Biochemist: The target is a PadR family transcriptional regulator from Bacteroidota: MRRTFLGEFEELVLLTVAILGKNAYAVTVTQELENKTGRLVGFSSVHTTLQRLEEKSYLTSVMGGATAEHGGRRKRFFVVTALGQKH

The starting nanobody, numbered sequentially along its chain, is: QVQLQESGGGLVQAGGSLRLSCAASGTIVSRNINGWYRQAPGKEREFVATILRGGSTYYADSVKGRFTISRDNAKNTVYLQMNSLKPEDTAVYYCAVLKFGRSDDPALYLYWGQGTQVTVSS

The two are predicted to dock like this:
Amino acid sequence: MRRTFLGEFEELVLLTVAILGKNAYAVTVTQELENKTGRLVGFSSVHTTLQRLEEKSYLTSVMGGATAEHGGRRKRFFVVTALGQKH
Amino acid sequence: QVQLQESGGGLVQAGGSLRLSCAASGTIVSRNINGWYRQAPGKEREFVATILRGGSTYYADSVKGRFTISRDNAKNTVYLQMNSLKPEDTAVYYCAVLKFGRSDDPALYLYWGQGTQVTVSS
């Protein structure tokens, strides 16, 4: 039902992930969005939006290596489900 | 196949204005997310402006209040109006399109133009 409509912030996040390519972690997406908007966007808002976009199949994610700092928690990075032609 | 052609760049004095155009073929600009990015020599490409499908716009802090992104659906063209230009705005400007697939296909496609040079002299 709602999976065919994207909110304004979801579109901005999608663009940001597409531009970042292989470097789209929740932290880097948040940093890029703050640069784009000049305002604090909030890590939790970005993280929730990335999860929703993955649920809607606009993104896929890959678990990265674990770190001992957070009990072995692995970092997740995101990619757009398909990439178009570049110049 | 989507193609994007930028135009409107050139040499301008500081304080001057330019309007960049990005003419699109193979896609309808109002159905996509459109943006402008720029790259100065020796620097990474940086965000300038975006316009979302619903018409909302976002700008880098360095250009807010001076630049305006818009689109003209009849001409299938995205614009960047650049006012109060500064030497720091000197760069190659690229338009970008994030194209959506069909309504039942979540695929996304990112396309870039060839770029247009903007040079702002003091």
């Amino acid at each position: 039902m709602r999976r065919t409509f994207l909110g304004e912030f979801e579109e901005l996040v999608l663009l940001t992930v597409a531009i970042l390519g292989k470097n789209a972690y929740a932290v880097t997406v948040t940093q890029e969005l703050e640069n784009k908007t000049g305002r604090l966007v909030g890590f939790s808002s970005v993280h929730t939006t990335l999860q929703r976009l993955e649920e809607k199949s606009y993104l896929t994610s890959v678990m990265g290596g674990a770190t001992a700092e957070h009990g072995g928690r692995r970092k997740r990075f995101f990619v757009v489900t398909a990439l178009g032609q570049k110049h | 196949q989507v193609q994007l052609q930028e135009s409107g760049g050139g040499l301008v004095q500081a304080g001057g204005s330019l309007r960049l155009s990005c003419a699109a073929s193979g896609t309808i600009v109002s159905r996509n997310i459109n943006g402008w990015y720029r790259q100065a020599p020796g620097k990474e490409r940086e965000f300038v402006a975006t316009i979302l499908r619903g018409g909302s716009t976002y700008y880098a802090d360095s250009v807010k209040g001076r630049f305006t992104i818009s689109r003209d659906n009849a001409k299938n063209t995205v614009y960047l109006q650049m006012n109060s230009l500064k030497p720091e705005d000197t760069a190659v400007y690229y338009c970008a399109v994030l194209k959506f697939g069909r309504s039942d296909d979540p695929a996304l496609y990112l396309y870039w133009g060839q770029g247009t040079q903007v040079t702002v002299s003091s």

Structural biologist: All structures and binding changes here are computed predictions, not laboratory measurements.

Biochemist: How would I33V+L52Q change the interaction with the target?

Structural biologist: It is predicted to weaken it greatly. In the starting design, our reference, CDR1's I33 rests on the target's E11 and L15, and CDR2's L52 on E8 and E11. The variant has no reliable pose. A shorter side chain and a more polar one may both reduce nonpolar contact with this helix.

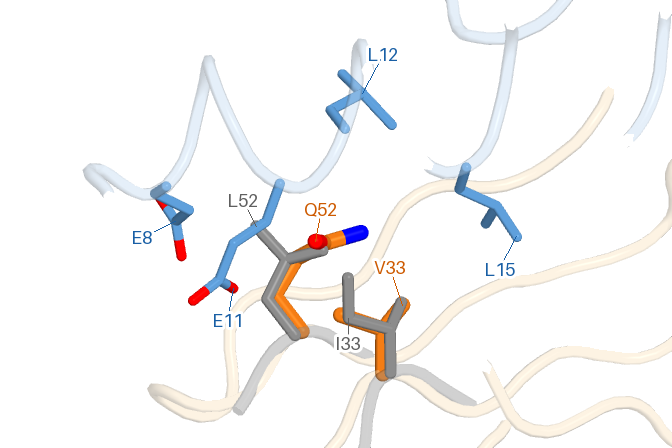
I33V+L52Q beside target E8, E11, L12 and L15, with old side chains gray, new ones orange and target residues blue. Here and below, any dashes link polar atoms that lie close in one sampled model; the description keeps to bonds found in a majority of the models.

Biochemist: Is it correct to say that P106H+L110S outperforms the reference?

Structural biologist: No, it is predicted to underperform badly. In CDR3, P106 lies against the target's S57 and Y58, while L110 covers its A18 and I19. No dependable complex emerges. Serine seems a poor cover for that hydrophobic patch, though losing proline's rigidity could also matter.

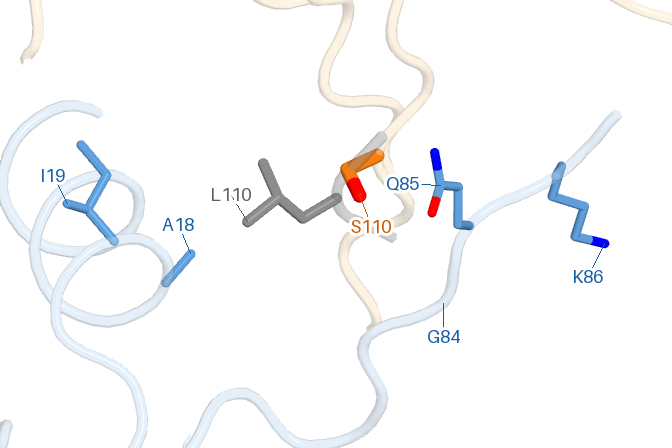
L110S with target A18, I19 and G84.

Biochemist: Should I expect S56R+L108S to leave binding intact, or change it?

Structural biologist: Expect a change for the worse. In CDR2, arginine replaces serine's hydrogen bond to target E8 with a salt bridge and packing. In CDR3, L108 sits against the target's L14, Y58 and V80, whereas serine only grazes that area. The lost hydrophobic contact probably outweighs anything the charge pair offers.

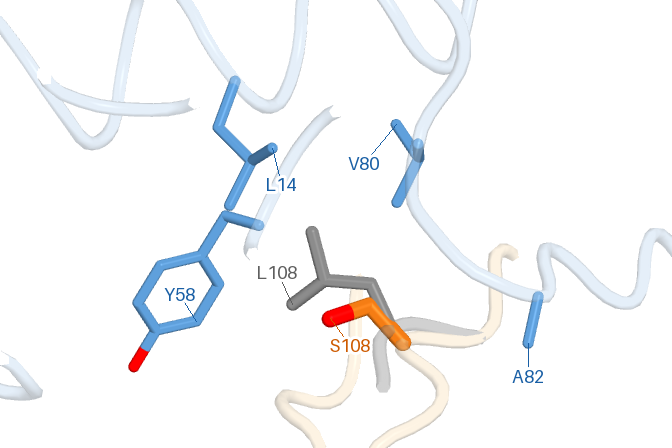
L108S with target L14, Y58, V80 and A82.

Biochemist: What would Y58F+L108F do to the interaction?

Structural biologist: The prediction is that it weakens it. The binder's position 58, in CDR2, still meets target L12 and T37 without its hydroxyl. F108 keeps leucine's partners and adds a backbone hydrogen bond to target G84, but the binder's F100 loses the target's Y58. The larger ring may be crowding its neighbor.

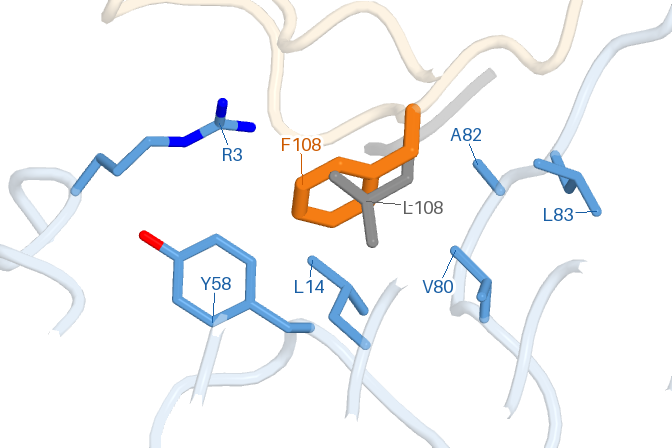
L108F with target L14, Y58, V80 and L83.

Biochemist: Does P106M+L108M outperform the reference?

Structural biologist: No, predicted performance is on par. M106 retains target S57 and Y58 and also reaches R3. M108 retains target L14, Y58 and V80 and gains a backbone hydrogen bond to G84. Flexible, nonpolar methionine appears tolerated at both sites, but the additions bring no clear benefit, so the reference stays.

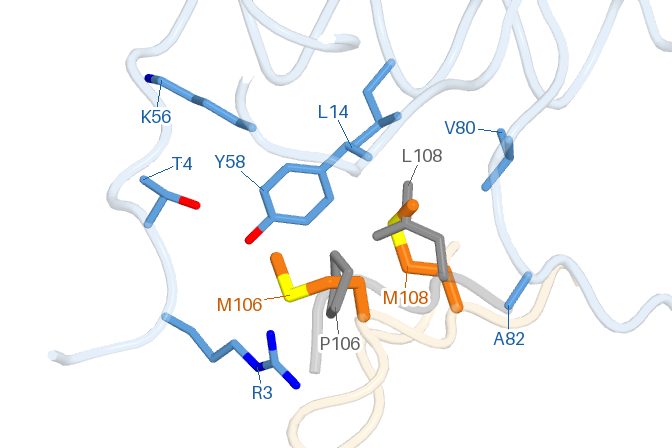
P106M+L108M with target R3, L14, Y58 and V80.

Biochemist: Would L98I+A107H leave binding intact?

Structural biologist: It is expected to change it, much for the worse. CDR3's L98 spans target L14, L15 and A18, but isoleucine holds only L15. H107 settles against target T81 and A82, where alanine only brushed A82. Elsewhere, the binder's L110 loses target I19, and framework K64 loses its hydrogen bond to the target's T37 backbone. Isoleucine's earlier branching may fit the helix poorly.

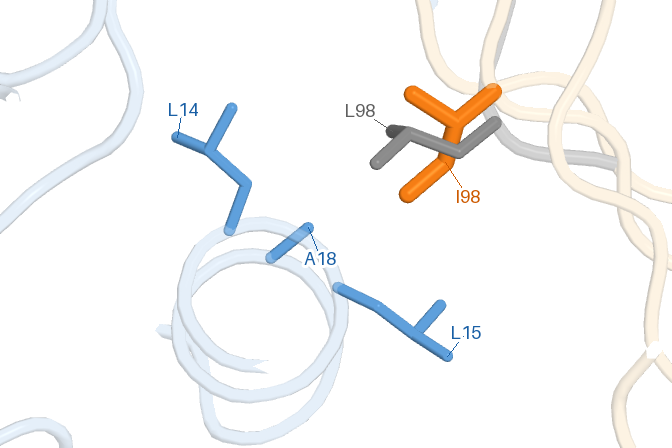
L98I with target L14, L15 and A18.

Biochemist: How would L98K+Y111I affect the interaction?

Structural biologist: It would weaken it sharply, according to the prediction, which finds no trustworthy pose. CDR3's Y111 has no steady target contact, while L98 faces hydrophobic target L14, L15 and A18. A charge there is the likelier problem, although Y111 could help shape the loop.

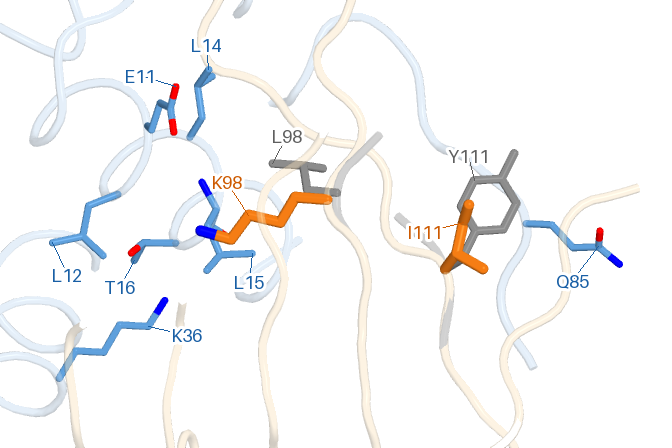
L98K+Y111I laid onto the earlier design's pose, near target E11, L14, L15 and Q85.

Biochemist: Is it correct that L52F+L110R binds better than the reference?

Structural biologist: No, it is predicted to bind far worse, and its placement is uncertain. Phenylalanine adds bulk where L52 meets target E8 and E11. Arginine brings a charge to target A18 and I19, which offer nothing to pair with it. Either could disrupt the fit.

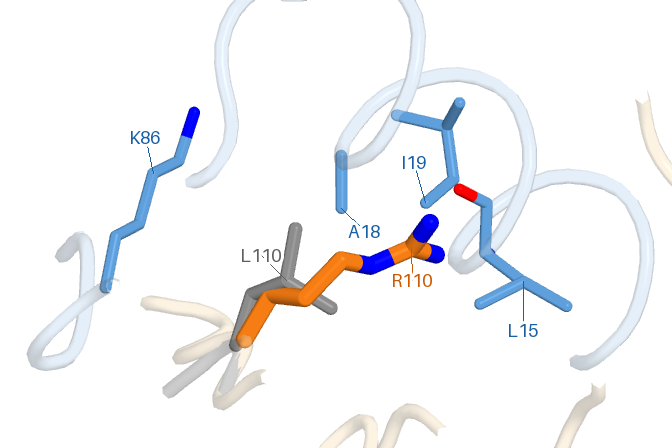
L110R laid onto the earlier design's pose, near target L15, A18, I19 and K86.

Biochemist: Should I expect P106W+L110Y to preserve binding or alter it?

Structural biologist: Expect it to be altered, and severely for the worse. Large aromatics replace the proline against target S57 and Y58 and the leucine against A18 and I19. They may be too big, but with no credible pose I can't point to a clash.

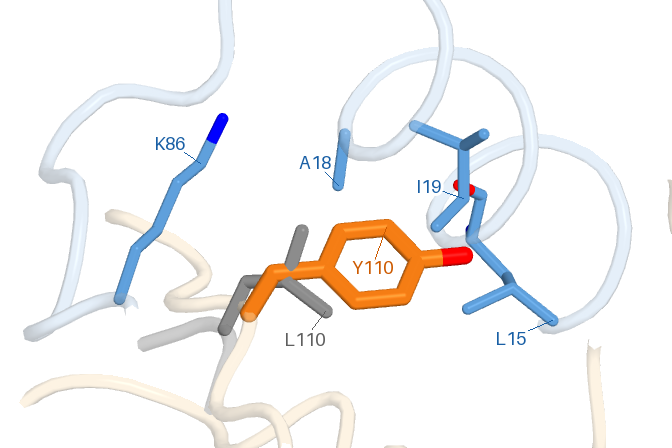
L110Y laid onto the earlier design's pose, near target L15, A18, I19 and K86.

Biochemist: How would L110F+Y111L change the interaction?

Structural biologist: Modelled binding weakens greatly, again without a settled pose. Phenylalanine keeps position 110 nonpolar, and Y111 has no regular target contact to lose. That suggests hydrophobicity alone is insufficient against target A18 and I19, though an indirect effect of Y111L remains possible.

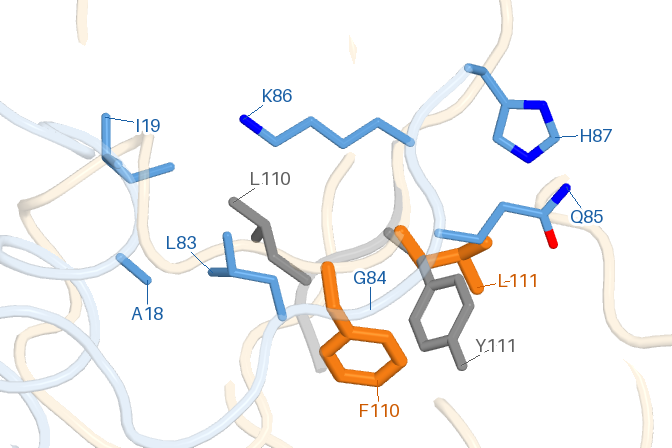
L110F+Y111L laid onto the earlier design's pose, near target A18, I19, G84 and Q85.

Biochemist: Is it fair to say L52W+L98F outperforms the reference?

Structural biologist: No, it falls far short in the prediction. Both leucines lie along one target helix, L52 by E8 and E11, and L98 by L14, L15 and A18. The variant cannot be placed with confidence, perhaps because the added rings keep that helix from seating.

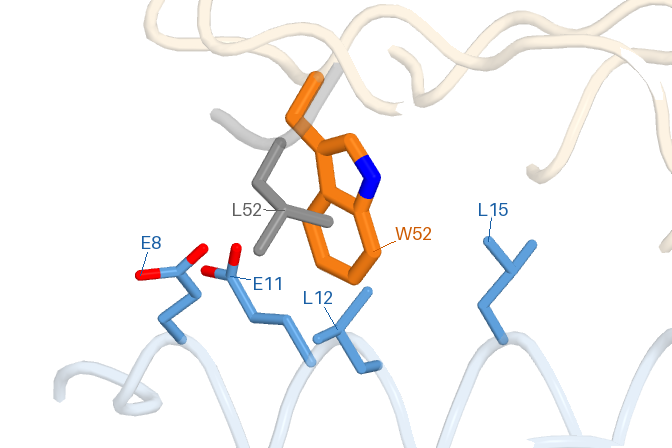
L52W with target E8, E11, L12 and L15.

Biochemist: Would A107S+L108V leave binding as it is, or change it?

Structural biologist: It is predicted to change it for the better. S107 only skims target A82, as alanine does. V108 keeps target L14, Y58 and V80, and the binder's Y109 gains contact with A82. A compact hydrophobic residue may let the loop settle closer, though I can't separate the two effects. Both substitutions carry forward into the new reference.

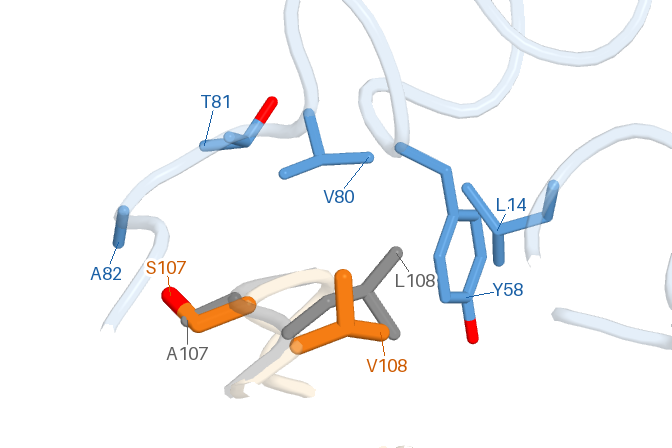
A107S+L108V with target L14, Y58, V80 and A82.

Biochemist: What would F100D+L110I do to that new reference's interaction?

Structural biologist: It is computed to weaken it drastically, leaving no reliable complex. CDR3's F100 nestles against target L6, L14 and Y58, an unpromising place for aspartate's charge. L110 covers target A18 and I19 and here makes a backbone hydrogen bond to G84. Aspartate looks the harsher change, but isoleucine may also misfit.

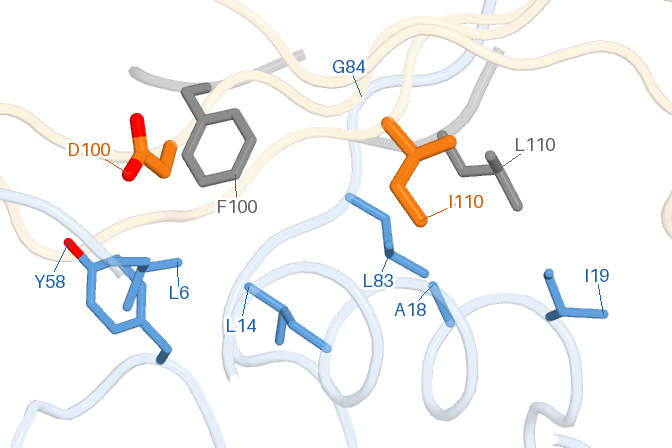
F100D+L110I with target L6, L14, A18, I19 and Y58.

Biochemist: Does T50M+S107M outperform the reference?

Structural biologist: No, it is predicted to underperform by a wide margin. CDR2's M50 presses on target L12 and L15, which threonine hardly reaches, and M107 makes firmer contact with target A82. The binder's Y109 gains target L83, but L52 loses target E11. The extra bulk may displace CDR2, though the contacts don't explain so large a drop.

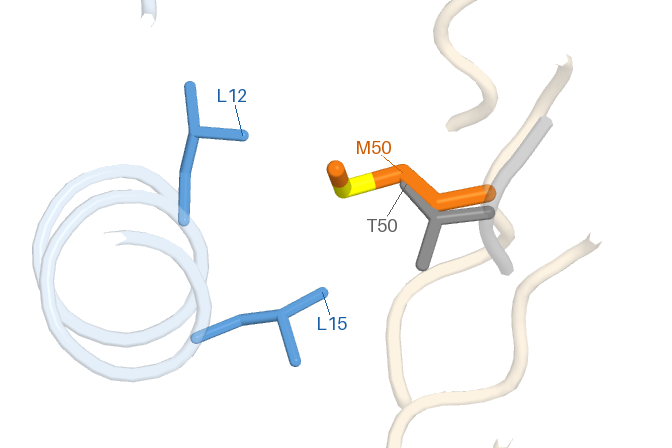
T50M with target L12 and L15.

Biochemist: Should I expect Y109W+L110G to leave binding intact?

Structural biologist: No, expect it to get much worse. Tryptophan enlarges the CDR3 residue lying against target A82 and G84, while glycine removes the side chain covering A18 and I19. No convincing pose remains, plausibly because that patch is exposed and the loop is more flexible.

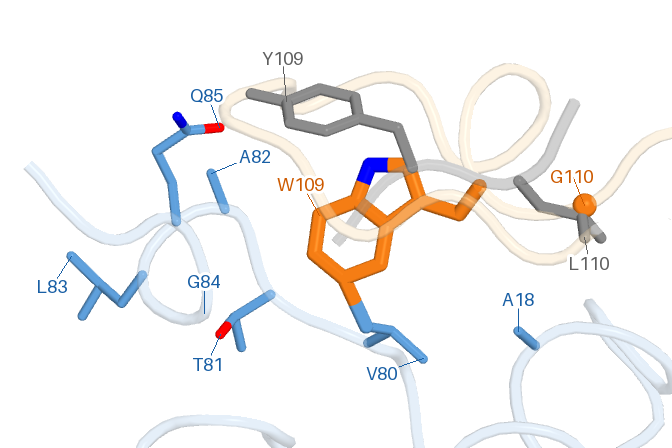
Y109W+L110G with target A18, A82, L83 and G84.

Biochemist: How would I33G+S107Q change the interaction?

Structural biologist: The predicted interaction is far weaker, with no well-defined pose. Glycine removes I33's contact surface for target E11 and L15, and glutamine lengthens a residue that only brushes target A82. As with I33V, trimming position 33 may be costly, but neither substitution appears alone.

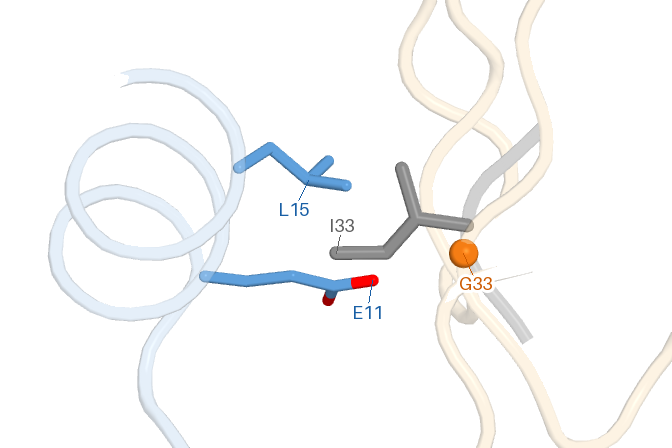
I33G with target E11 and L15.

Biochemist: Is it correct to say L98F+P106L outperforms the reference?

Structural biologist: No, it underperforms in the prediction. L106 keeps proline's partners, target S57 and Y58. F98 reaches target A18 as well as the L14 and L15 that leucine now touches. Despite some gains elsewhere, the binder's L52, F100 and V108 lose target E11, Y58 and L14, respectively. The ring may gain its contact at its neighbors' expense.

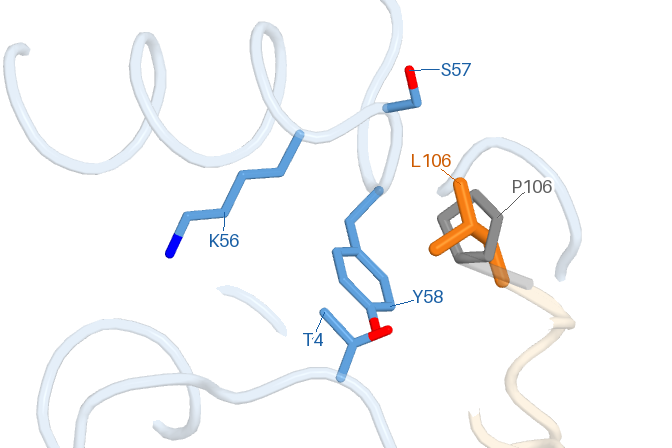
P106L with target T4, K56, S57 and Y58.

Biochemist: Should I expect D104G+Y109K to preserve binding or change it?

Structural biologist: Expect a change for the better. CDR3's position 104 has no steady target contact as either residue. K109 lies against target L83, whereas tyrosine meets A82 and G84, and the binder's S107 gains target T81. Glycine's flexibility or lysine's slimmer chain may help CDR3 align with this target loop. Both substitutions join the reference.

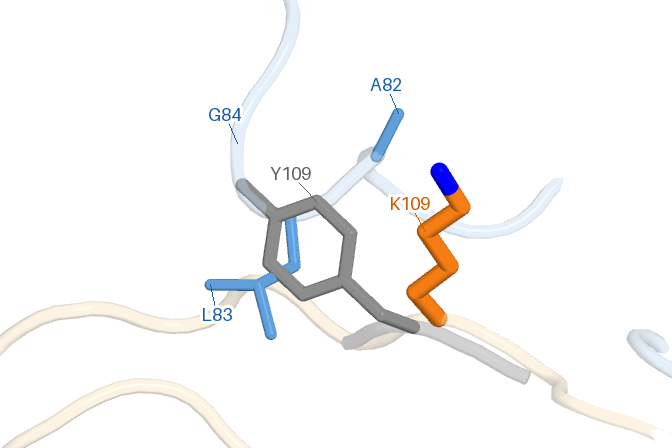
Y109K with target A82, L83 and G84.

Biochemist: How would L98F+S107H change the interaction?

Structural biologist: It is predicted to weaken it. H107 touches target T81, A82 and L83, just as serine now does. F98 adds target A18, and the binder's Y58 gains target T37, but L52 loses target E11 and V108 loses target L14. Those losses also accompany L98F+P106L, which casts suspicion on the phenylalanine without isolating it.

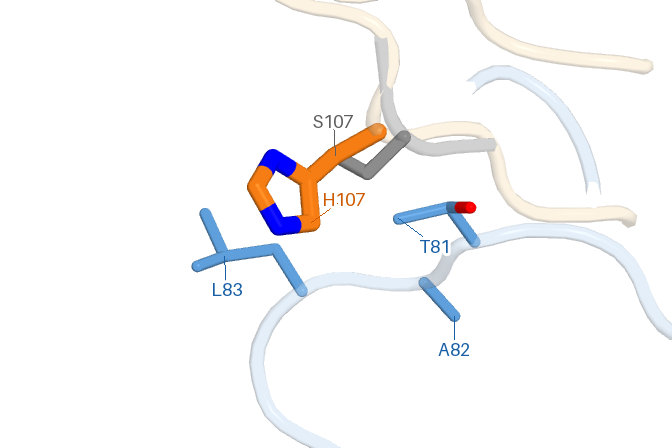
S107H with target T81, A82 and L83.

Biochemist: Which design comes out best overall?

Structural biologist: The one carrying D104G+A107S+L108V+Y109K, predicted to bind far better than the start, with a confidently modelled interface: QVQLQESGGGLVQAGGSLRLSCAASGTIVSRNINGWYRQAPGKEREFVATILRGGSTYYADSVKGRFTISRDNAKNTVYLQMNSLKPEDTAVYYCAVLKFGRSGDPSVKLYWGQGTQVTVSS

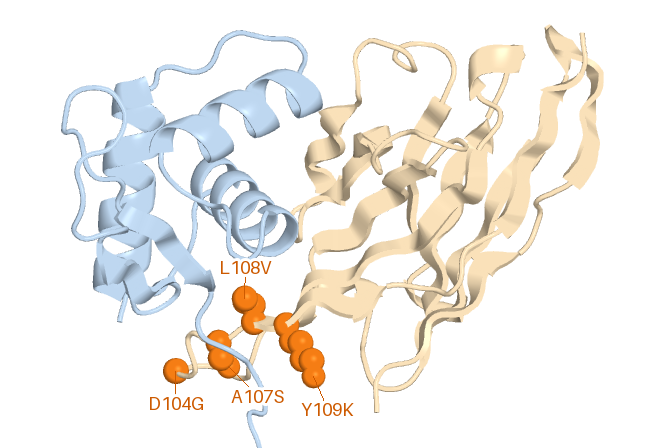
The whole final complex, with the target pale blue, the binder pale orange and side chains that differ from the start as orange spheres.

Biochemist: What does this target want from a binder?

Structural biologist: The predictions favor well-fitted nonpolar side chains along the target helix from E8 to I19. The binder supplies I33, L52, L98 and L110, with F100 against target L6, L14 and Y58. Every variant altering one of these fares worse, although each carries a second substitution.

Around them, the best model has the binder's R53 forming a salt bridge with target E11, S56 hydrogen bonding to target E8, and Y58 resting on target L12. From the framework, Y37 and K64 hydrogen bond to target K36 and T37, respectively, while F47 meets target K36 and W112 meets target I19.

The predicted gains come from CDR3. They favor a compact hydrophobic residue at 108, where valine contacts target L14, Y58 and V80 and forms backbone hydrogen bonds with T81 and L83. It is flanked by small S107 and slender K109, with glycine at 104, though these arrive in pairs and share the credit. The predictions argue against charges on the hydrophobic patches, aromatics in place of the interface leucines, and trimming positions 33 or 110. They also disfavor added bulk that gains a local contact while neighboring residues lose theirs.